Mutations in a minibinder against a Methylobacterium DUF3253 protein

A tryptophan, set in a loop between a proline and a serine, was the most distinctive residue of the site on this DUF3253 domain-containing protein from Methylobacterium. The site also took in helical surface and a C-terminal loop, and the binder was a helical miniprotein of 79 residues.

Target sequence: MSDHEMDERPWSPTHAQCREIRAVAAGKAAPRNFNAARVREELCRRGMLRREGSDPVRHRLTERGRLAADILVVPED

Starting binder: SRSKRLKKIRKKALLKLAKKLFSLNSKKEKLKVVRKKKKKYKKKVAKNAGIKDPDVKAYTRLIKSMIKRLDIIEKRLLQ

Modelled complex:
Amino acid sequence: MSDHEMDERPWSPTHAQCREIRAVAAGKAAPRNFNAARVREELCRRGMLRREGSDPVRHRLTERGRLAADILVVPED
Amino acid sequence: SRSKRLKKIRKKALLKLAKKLFSLNSKKEKLKVVRKKKKKYKKKVAKNAGIKDPDVKAYTRLIKSMIKRLDIIEKRLLQ
């Protein structure tokens, strides 16, 4: 993976994007429905997620996505 | 309960932090923001020390949890 072939423009996460980041971080590798799948593909374009497989498609956090998850997911208190 | 309001405050603060960090291109600049924010929160905890008001205590617990999160983010940026 070449560094930063991802979209590195400033990112203002939407609520839906935050929801999907949290879901992938919690181990929900496959999107729950069509809308979740669309949001995850946007996150792939932004370099937050990586596609893994295709039918069913699954998603993993990239290094950039792990940083986003560290900010956005409340690990246990 | 009160936890709803604190949860909303935390969510808003985390979104704001994410926007700020992802507007910066370098780990060095991100580290500066994280360290500055952590220092600011530590000052708030110290200012509230000894205050017995349950609302102030609950808010201070939220601030301490934010400090812990900033520690995690800092470690991520340093690796």

All structures and effects described here came from computation, and none was measured in an experiment. Each step mutated the binder and was compared with the baseline, the best design up to that point.

Step 1. Lysine 19, which lay in helix 1 against the target's Ser12, was changed to isoleucine. The mutation was computed to be unfavorable and was dropped. The variant could not be placed reliably on the target. A branched hydrocarbon may have suited this polar loop residue less well than flexible lysine did.

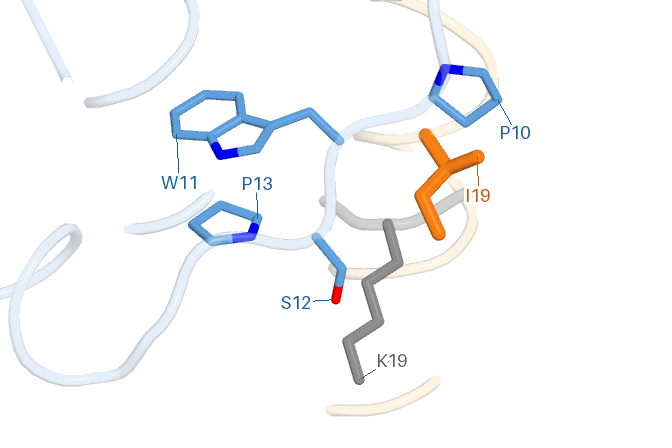
Lysine 19 to isoleucine near the target's Trp11, Ser12 and Pro13, with the old side chain gray, the new one orange and the target's residues blue. Dashes in these pictures mark polar contacts in a single prediction; only those that persist from model to model count as bonds in the text.

Step 2. In helix 3, arginine 69 to tyrosine replaced a residue that hydrogen-bonded to the target's backbone at Asp70 and Val73 and touched Val74. The computed effect was neutral, so the baseline stood. Tyrosine bonded to the backbone of the target's Ile71 and met Pro75. The binder shifted, its Phe22 trading the target's Met48, Arg64 and Leu67 for Pro13 and Leu72, and gains and losses apparently cancelled.

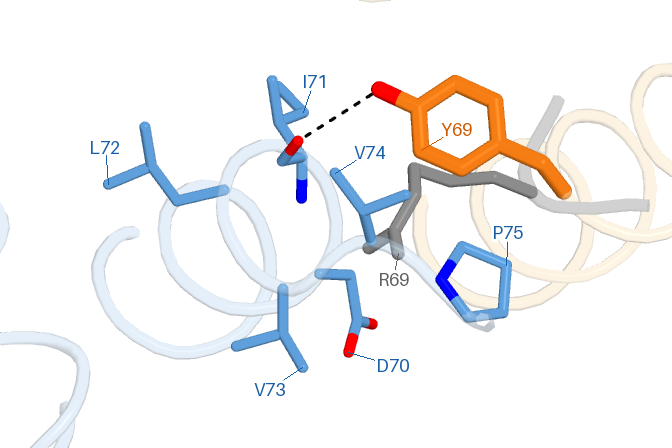
Arginine 69 to tyrosine beside the target's Asp70 to Pro75.

Step 3. Phenylalanine 22 of helix 1 sat among the target's Trp11, Met48, Arg64, Leu67, Ala68 and Ile71, and was mutated to methionine. This was computed to be unfavorable and was not kept. No dependable binding mode emerged, suggesting that this largely nonpolar pocket needed a broad, rigid ring as well as hydrophobicity.

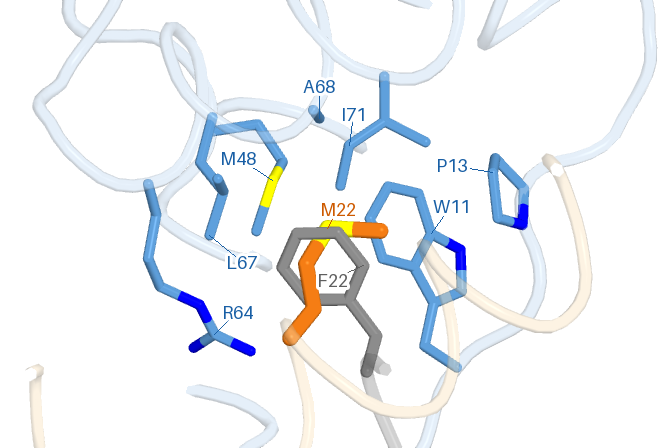
Phenylalanine 22 to methionine among the target's Trp11, Met48, Leu67 and Ile71.

Step 4. Three mutations came together: arginine 10 to histidine, leucine 17 to phenylalanine and isoleucine 72 to valine. The arginine had touched the target's Val74 and formed a salt bridge with Asp77, the leucine had met Ile71, and the isoleucine Asp70. The set, computed to be unfavorable, was discarded. Its placement was uncertain, and lost charge pairing could not be separated from altered packing as the cause.

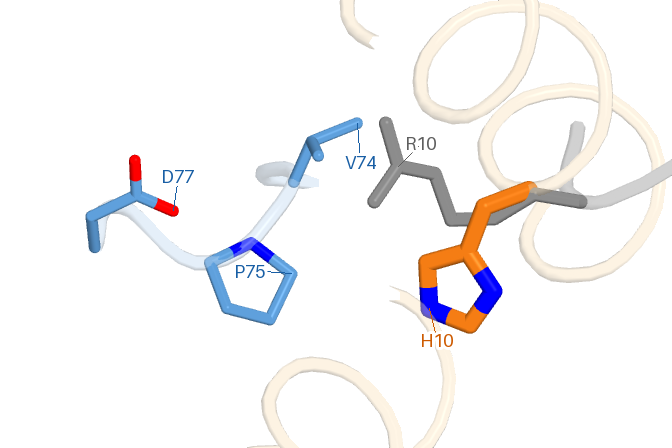
Arginine 10 to histidine near the target's Val74, Pro75 and Asp77.

Step 5. Leucine 21 to phenylalanine, arginine 69 to asparagine and isoleucine 73 to threonine were combined. The leucine and isoleucine had both rested on the target's Ile71, the latter also on Asp70, while the arginine bonded to the neighboring backbone. The computed effect was strongly unfavorable, and the baseline remained. No convincing complex was predicted. Asparagine may have been too short or threonine too polar, but no mutation was isolated.

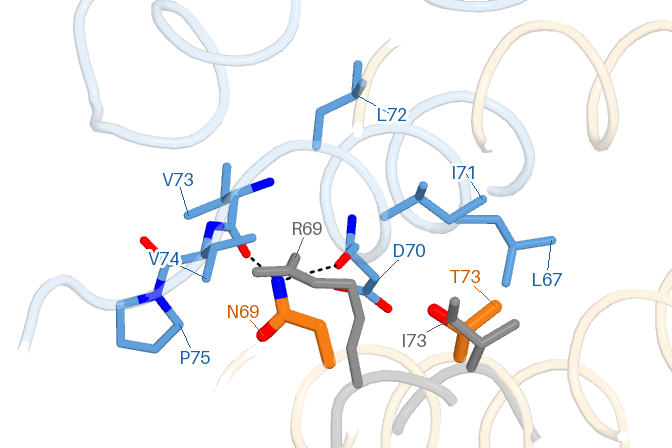
Arginine 69 to asparagine and isoleucine 73 to threonine near the target's Asp70, Ile71 and Val73.

Step 6. Leucine 15 to methionine was joined by arginine 69 to glutamine and leucine 70 to histidine. Leu15 had touched the target's Pro13 and Arg69 its backbone and Val74, whereas Leu70 had no lasting partner. This combination was computed to be favorable and became the baseline. Methionine kept the target's Pro13 and reached Cys18. Glutamine bonded to the target's backbone at Asp70, Ile71 and Val73 and met Pro75, while histidine stayed off the interface. A flexible nonpolar chain and a long amide both plausibly fitted, though neither could be credited alone.

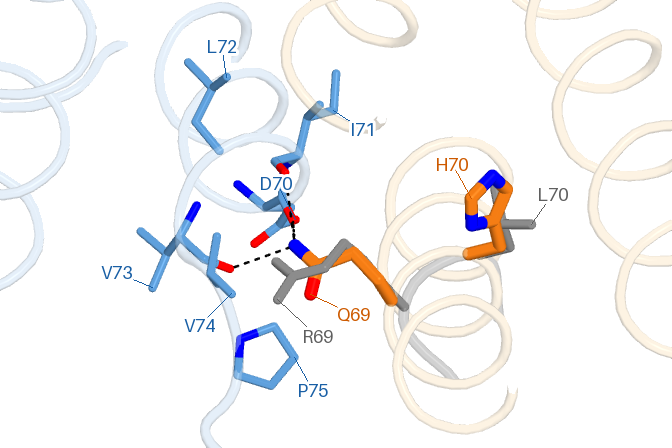
Arginine 69 to glutamine and leucine 70 to histidine, with the target's Asp70 to Pro75.

Step 7. Serine 23, a helix 1 residue without a regular target contact, became leucine. The mutation was computed to be highly unfavorable and was left behind. Leucine did reach the target's Pro10, so the contacts did not explain the result. Bulk beside Phe22 of the binder may have been hard to accommodate.

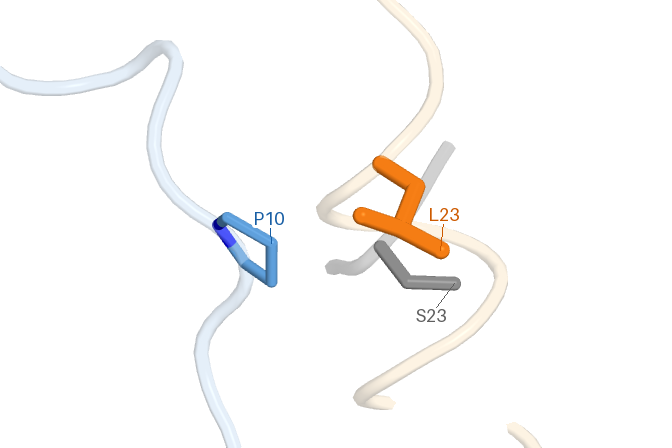
Serine 23 to leucine near the target's Pro10.

Step 8. The mutations were leucine 14 to serine, serine 23 to phenylalanine and glutamine 69 to tryptophan. Leu14 had touched the target's Val74, Ser23 nothing consistently, and Gln69 the backbone around Ile71 as well as Pro75. Together they were computed to be strongly unfavorable and were rejected. Ser14 bonded to the backbone of the target's Ile71, Phe23 reached Pro10, and Trp69 kept bonds to Asp70 and Ile71 while covering Ile71, Val74 and Pro75. The binder's Phe22, however, lost the target's Met48, Arg64 and Leu67. The new contacts may have come at the anchor's expense.

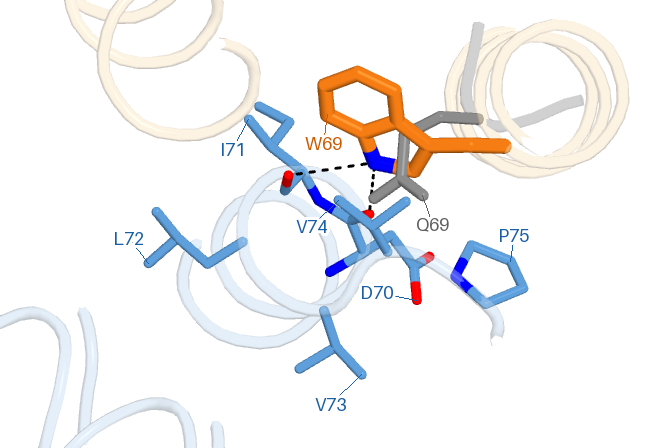
Glutamine 69 to tryptophan beside the target's Asp70, Ile71, Val74 and Pro75.

Step 9. Isoleucine 67 to valine shortened a helix 3 residue that did not regularly touch the target. It was computed to be favorable and was carried forward. Valine also stayed clear, but the binder's Lys27 gained a salt bridge with the target's Glu63. The binder's Arg76 moved away from the target's like-charged Arg66, and its Phe22 lost the target's Ile71. The benefit was presumably indirect, perhaps from resettled helices.

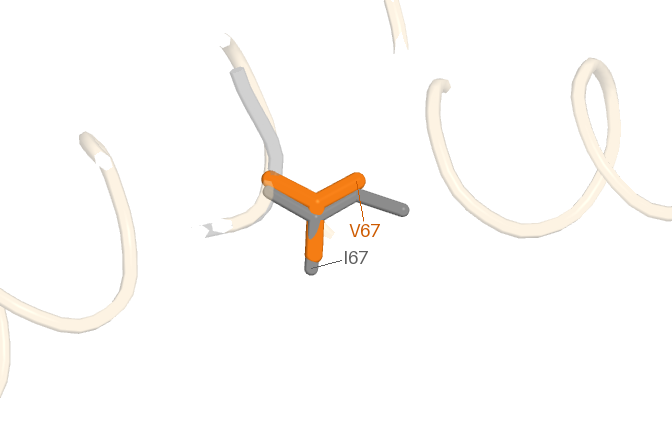
Isoleucine 67 to valine, with no target residue near enough to draw.

Step 10. Valine 56, also in helix 3 and away from the target, was changed to threonine. The computed effect was sharply unfavorable, and valine was retained. Threonine made no contact either. The binder's Gln69 gained the target's Ile71 backbone and Pro75, but its Ala18 lost Leu72 and its Arg76 again approached Arg66. These shifts hardly explained so large an effect, and the hydroxyl may have disturbed the binder's own fold.

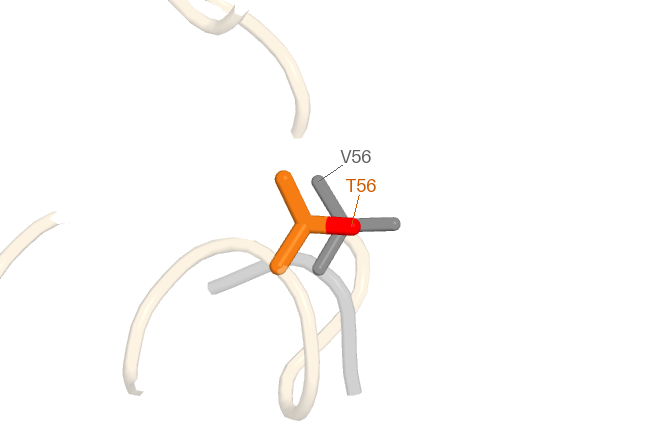
Valine 56 to threonine, with no target residue within drawing range.

Step 11. Tyrosine 59 to methionine altered another helix 3 position with no persistent target partner. Computed to be strongly unfavorable, it was set aside. Methionine remained off the interface, while the bridge from the binder's Lys27 to the target's Glu63 disappeared and the binder's Arg76 returned to the target's Arg66. The ring may have helped hold the helices in position.

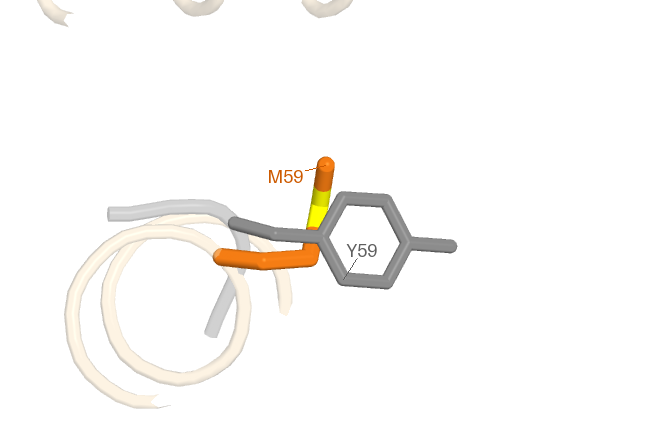
Tyrosine 59 to methionine, shown with no target residue nearby.

Step 12. Phenylalanine 22 to leucine, isoleucine 73 to valine and leucine 77 to methionine were made together. The ring had filled the pocket by the target's Trp11, the isoleucine had met Asp70 and Ile71, and the leucine Leu67. The trio was computed to be highly unfavorable and was dropped. The model gave no trustworthy placement. Loss of the ring was a plausible contributor, given step 3, although the other mutations may have shared the cost.

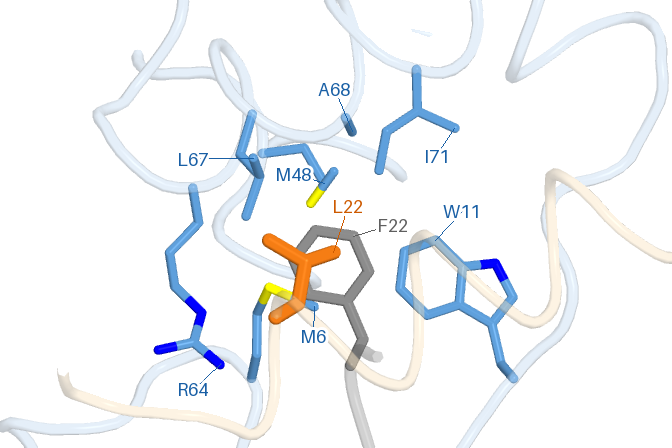
Phenylalanine 22 to leucine among the target's Trp11, Met48, Leu67 and Ile71.

Step 13. Glutamine 69, bonded in this baseline to the target's backbone at Asp70 and Val73, became phenylalanine. The computed effect was strongly unfavorable, so glutamine stayed. The binding mode was left unresolved. Unlike arginine, glutamine and the tyrosine tolerated earlier, phenylalanine had no side-chain hydrogen-bond donor, which this backbone probably required.

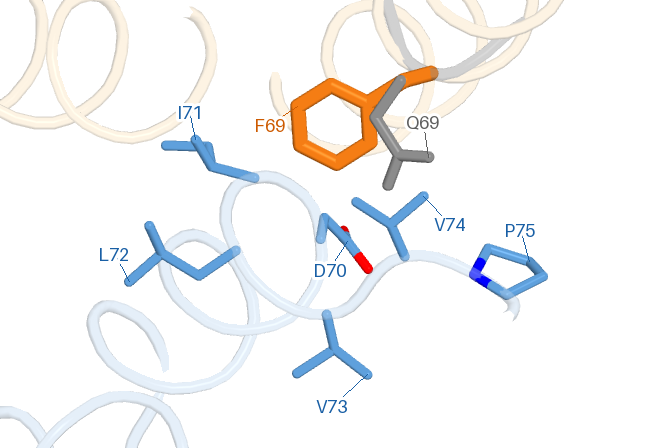
Glutamine 69 to phenylalanine, laid onto the earlier design's pose beside the target's Asp70 to Pro75.

Step 14. Isoleucine 73 to glutamate replaced a side chain lying against the target's Asp70 and Ile71. This was computed to be very unfavorable and was not adopted. No reliable complex resulted. A carboxylate would probably have been repelled by the aspartate and have covered the target's isoleucine poorly.

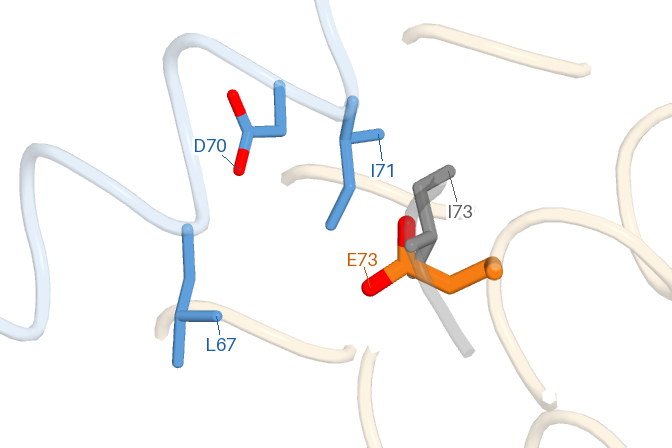
Isoleucine 73 to glutamate near the target's Leu67, Asp70 and Ile71.

Step 15. Lysine 11 of helix 1, which touched and hydrogen-bonded to the target's His15, was mutated to glutamate. The charge reversal was computed to be favorable and entered the baseline. Glutamate formed a salt bridge with the target's Arg22, a likely source of the gain. The binder's Leu14 also settled on the target's Leu72 and Val74, and its Phe22 regained Ile71, although its Ala18 lost Leu72 and its Lys27 lost Glu63.

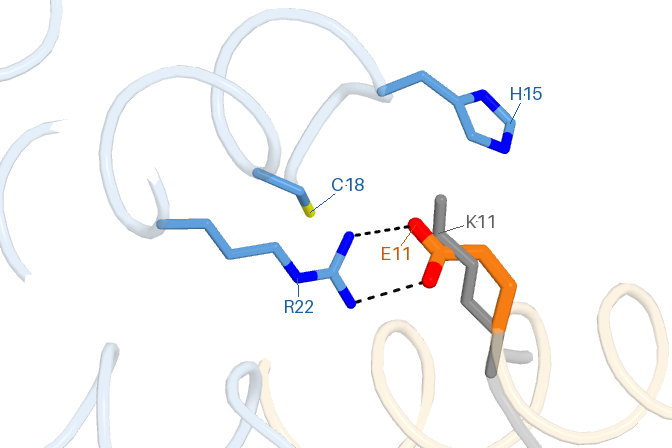
Lysine 11 to glutamate near the target's His15, Cys18 and Arg22.

Step 16. Alanine 18, in helix 1 against the target's Ile71, became arginine. The mutation was computed to be strongly unfavorable and was discarded. The variant found no well-defined position, probably because a long, charged chain could not fit where a methyl group had met nonpolar surface.

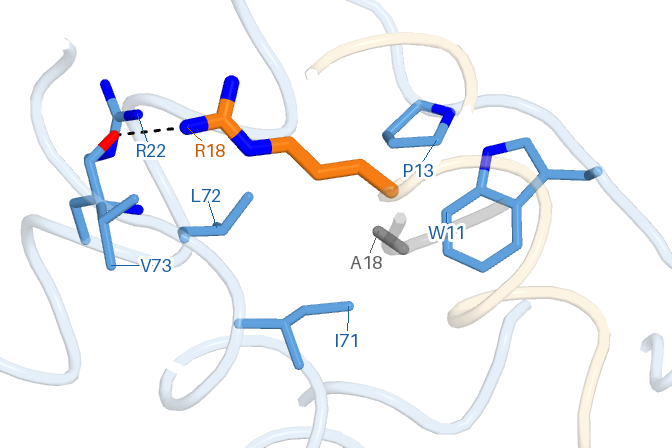
Alanine 18 to arginine near the target's Trp11, Pro13, Ile71 and Leu72.

Step 17. Alanine 18 to proline accompanied lysine 19 to arginine and lysine 68 to aspartate. The old residues had met the target's Ile71, met Ser12 and grazed Pro75, respectively. The computed effect was highly unfavorable, leaving the baseline unchanged. Proline touched the target's Ile71 and Leu72, arginine bonded to the Pro13 backbone, and aspartate still only brushed Pro75. The binder shifted, its Arg10 and Leu14 moving toward the target's Pro75. Proline may have distorted helix 1, but it was not tested alone.

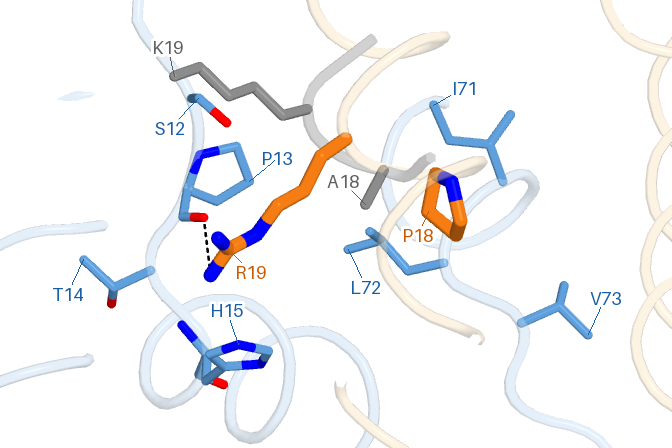
Alanine 18 to proline and lysine 19 to arginine near the target's Ser12, Pro13 and Ile71, with the old binder laid onto the new pose.

Step 18. Alanine 18 to glycine removed the methyl group that rested on the target's Ile71. This was computed to be strongly unfavorable, and alanine was kept. Glycine made only a glancing contact with that residue. Lost packing and a more flexible helix were both likely costs.

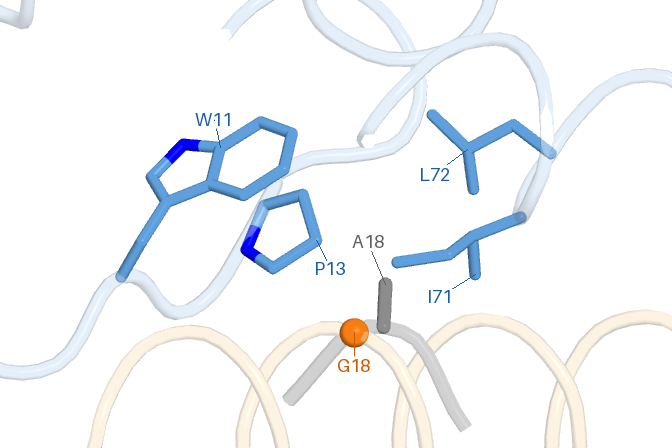
Alanine 18 to glycine near the target's Trp11, Pro13, Ile71 and Leu72.

The best design was the baseline from step 15. It carried lysine 11 to glutamate, leucine 15 to methionine, isoleucine 67 to valine, arginine 69 to glutamine and leucine 70 to histidine. It was computed to be far more favorable than the start, and its interface was predicted with confidence.

Final binder: SRSKRLKKIREKALMKLAKKLFSLNSKKEKLKVVRKKKKKYKKKVAKNAGIKDPDVKAYTRLIKSMVKQHDIIEKRLLQ

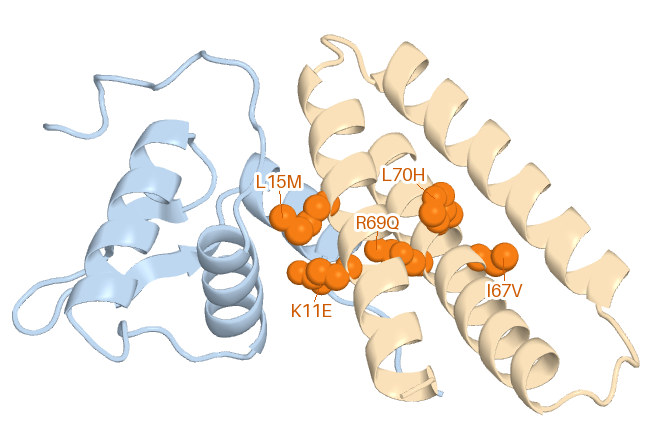
The final complex, with the target pale blue, the binder pale orange and the side chains that differ from the start as orange spheres.

The predictions favored a binder that set an aromatic ring, Phe22, in the pocket by the target's Trp11, Met48 and Leu67, and surrounded the target's Ile71 with nonpolar side chains: Leu17, Leu21, Ile73 and a small, helix-forming Ala18. The binder's Leu14 extended this cover to the target's Leu72 and Val74, and its Met15 to Thr14, His15 and Cys18. Among polar positions, the predictions favored an acid at binder position 11, facing the target's Arg22, and a long hydrogen-bond donor at 69, facing the backbone around Ile71. The binder's Arg76 paired with the target's Asp70, despite the nearby Arg66.

The predictions disfavored replacing the binder's ring at 22, bulk at 23, either arginine or glycine at 18, isoleucine at 19, phenylalanine at 69 and an acid at 73. Away from the interface, they favored valine at 67 and leaving Val56 and Tyr59 intact.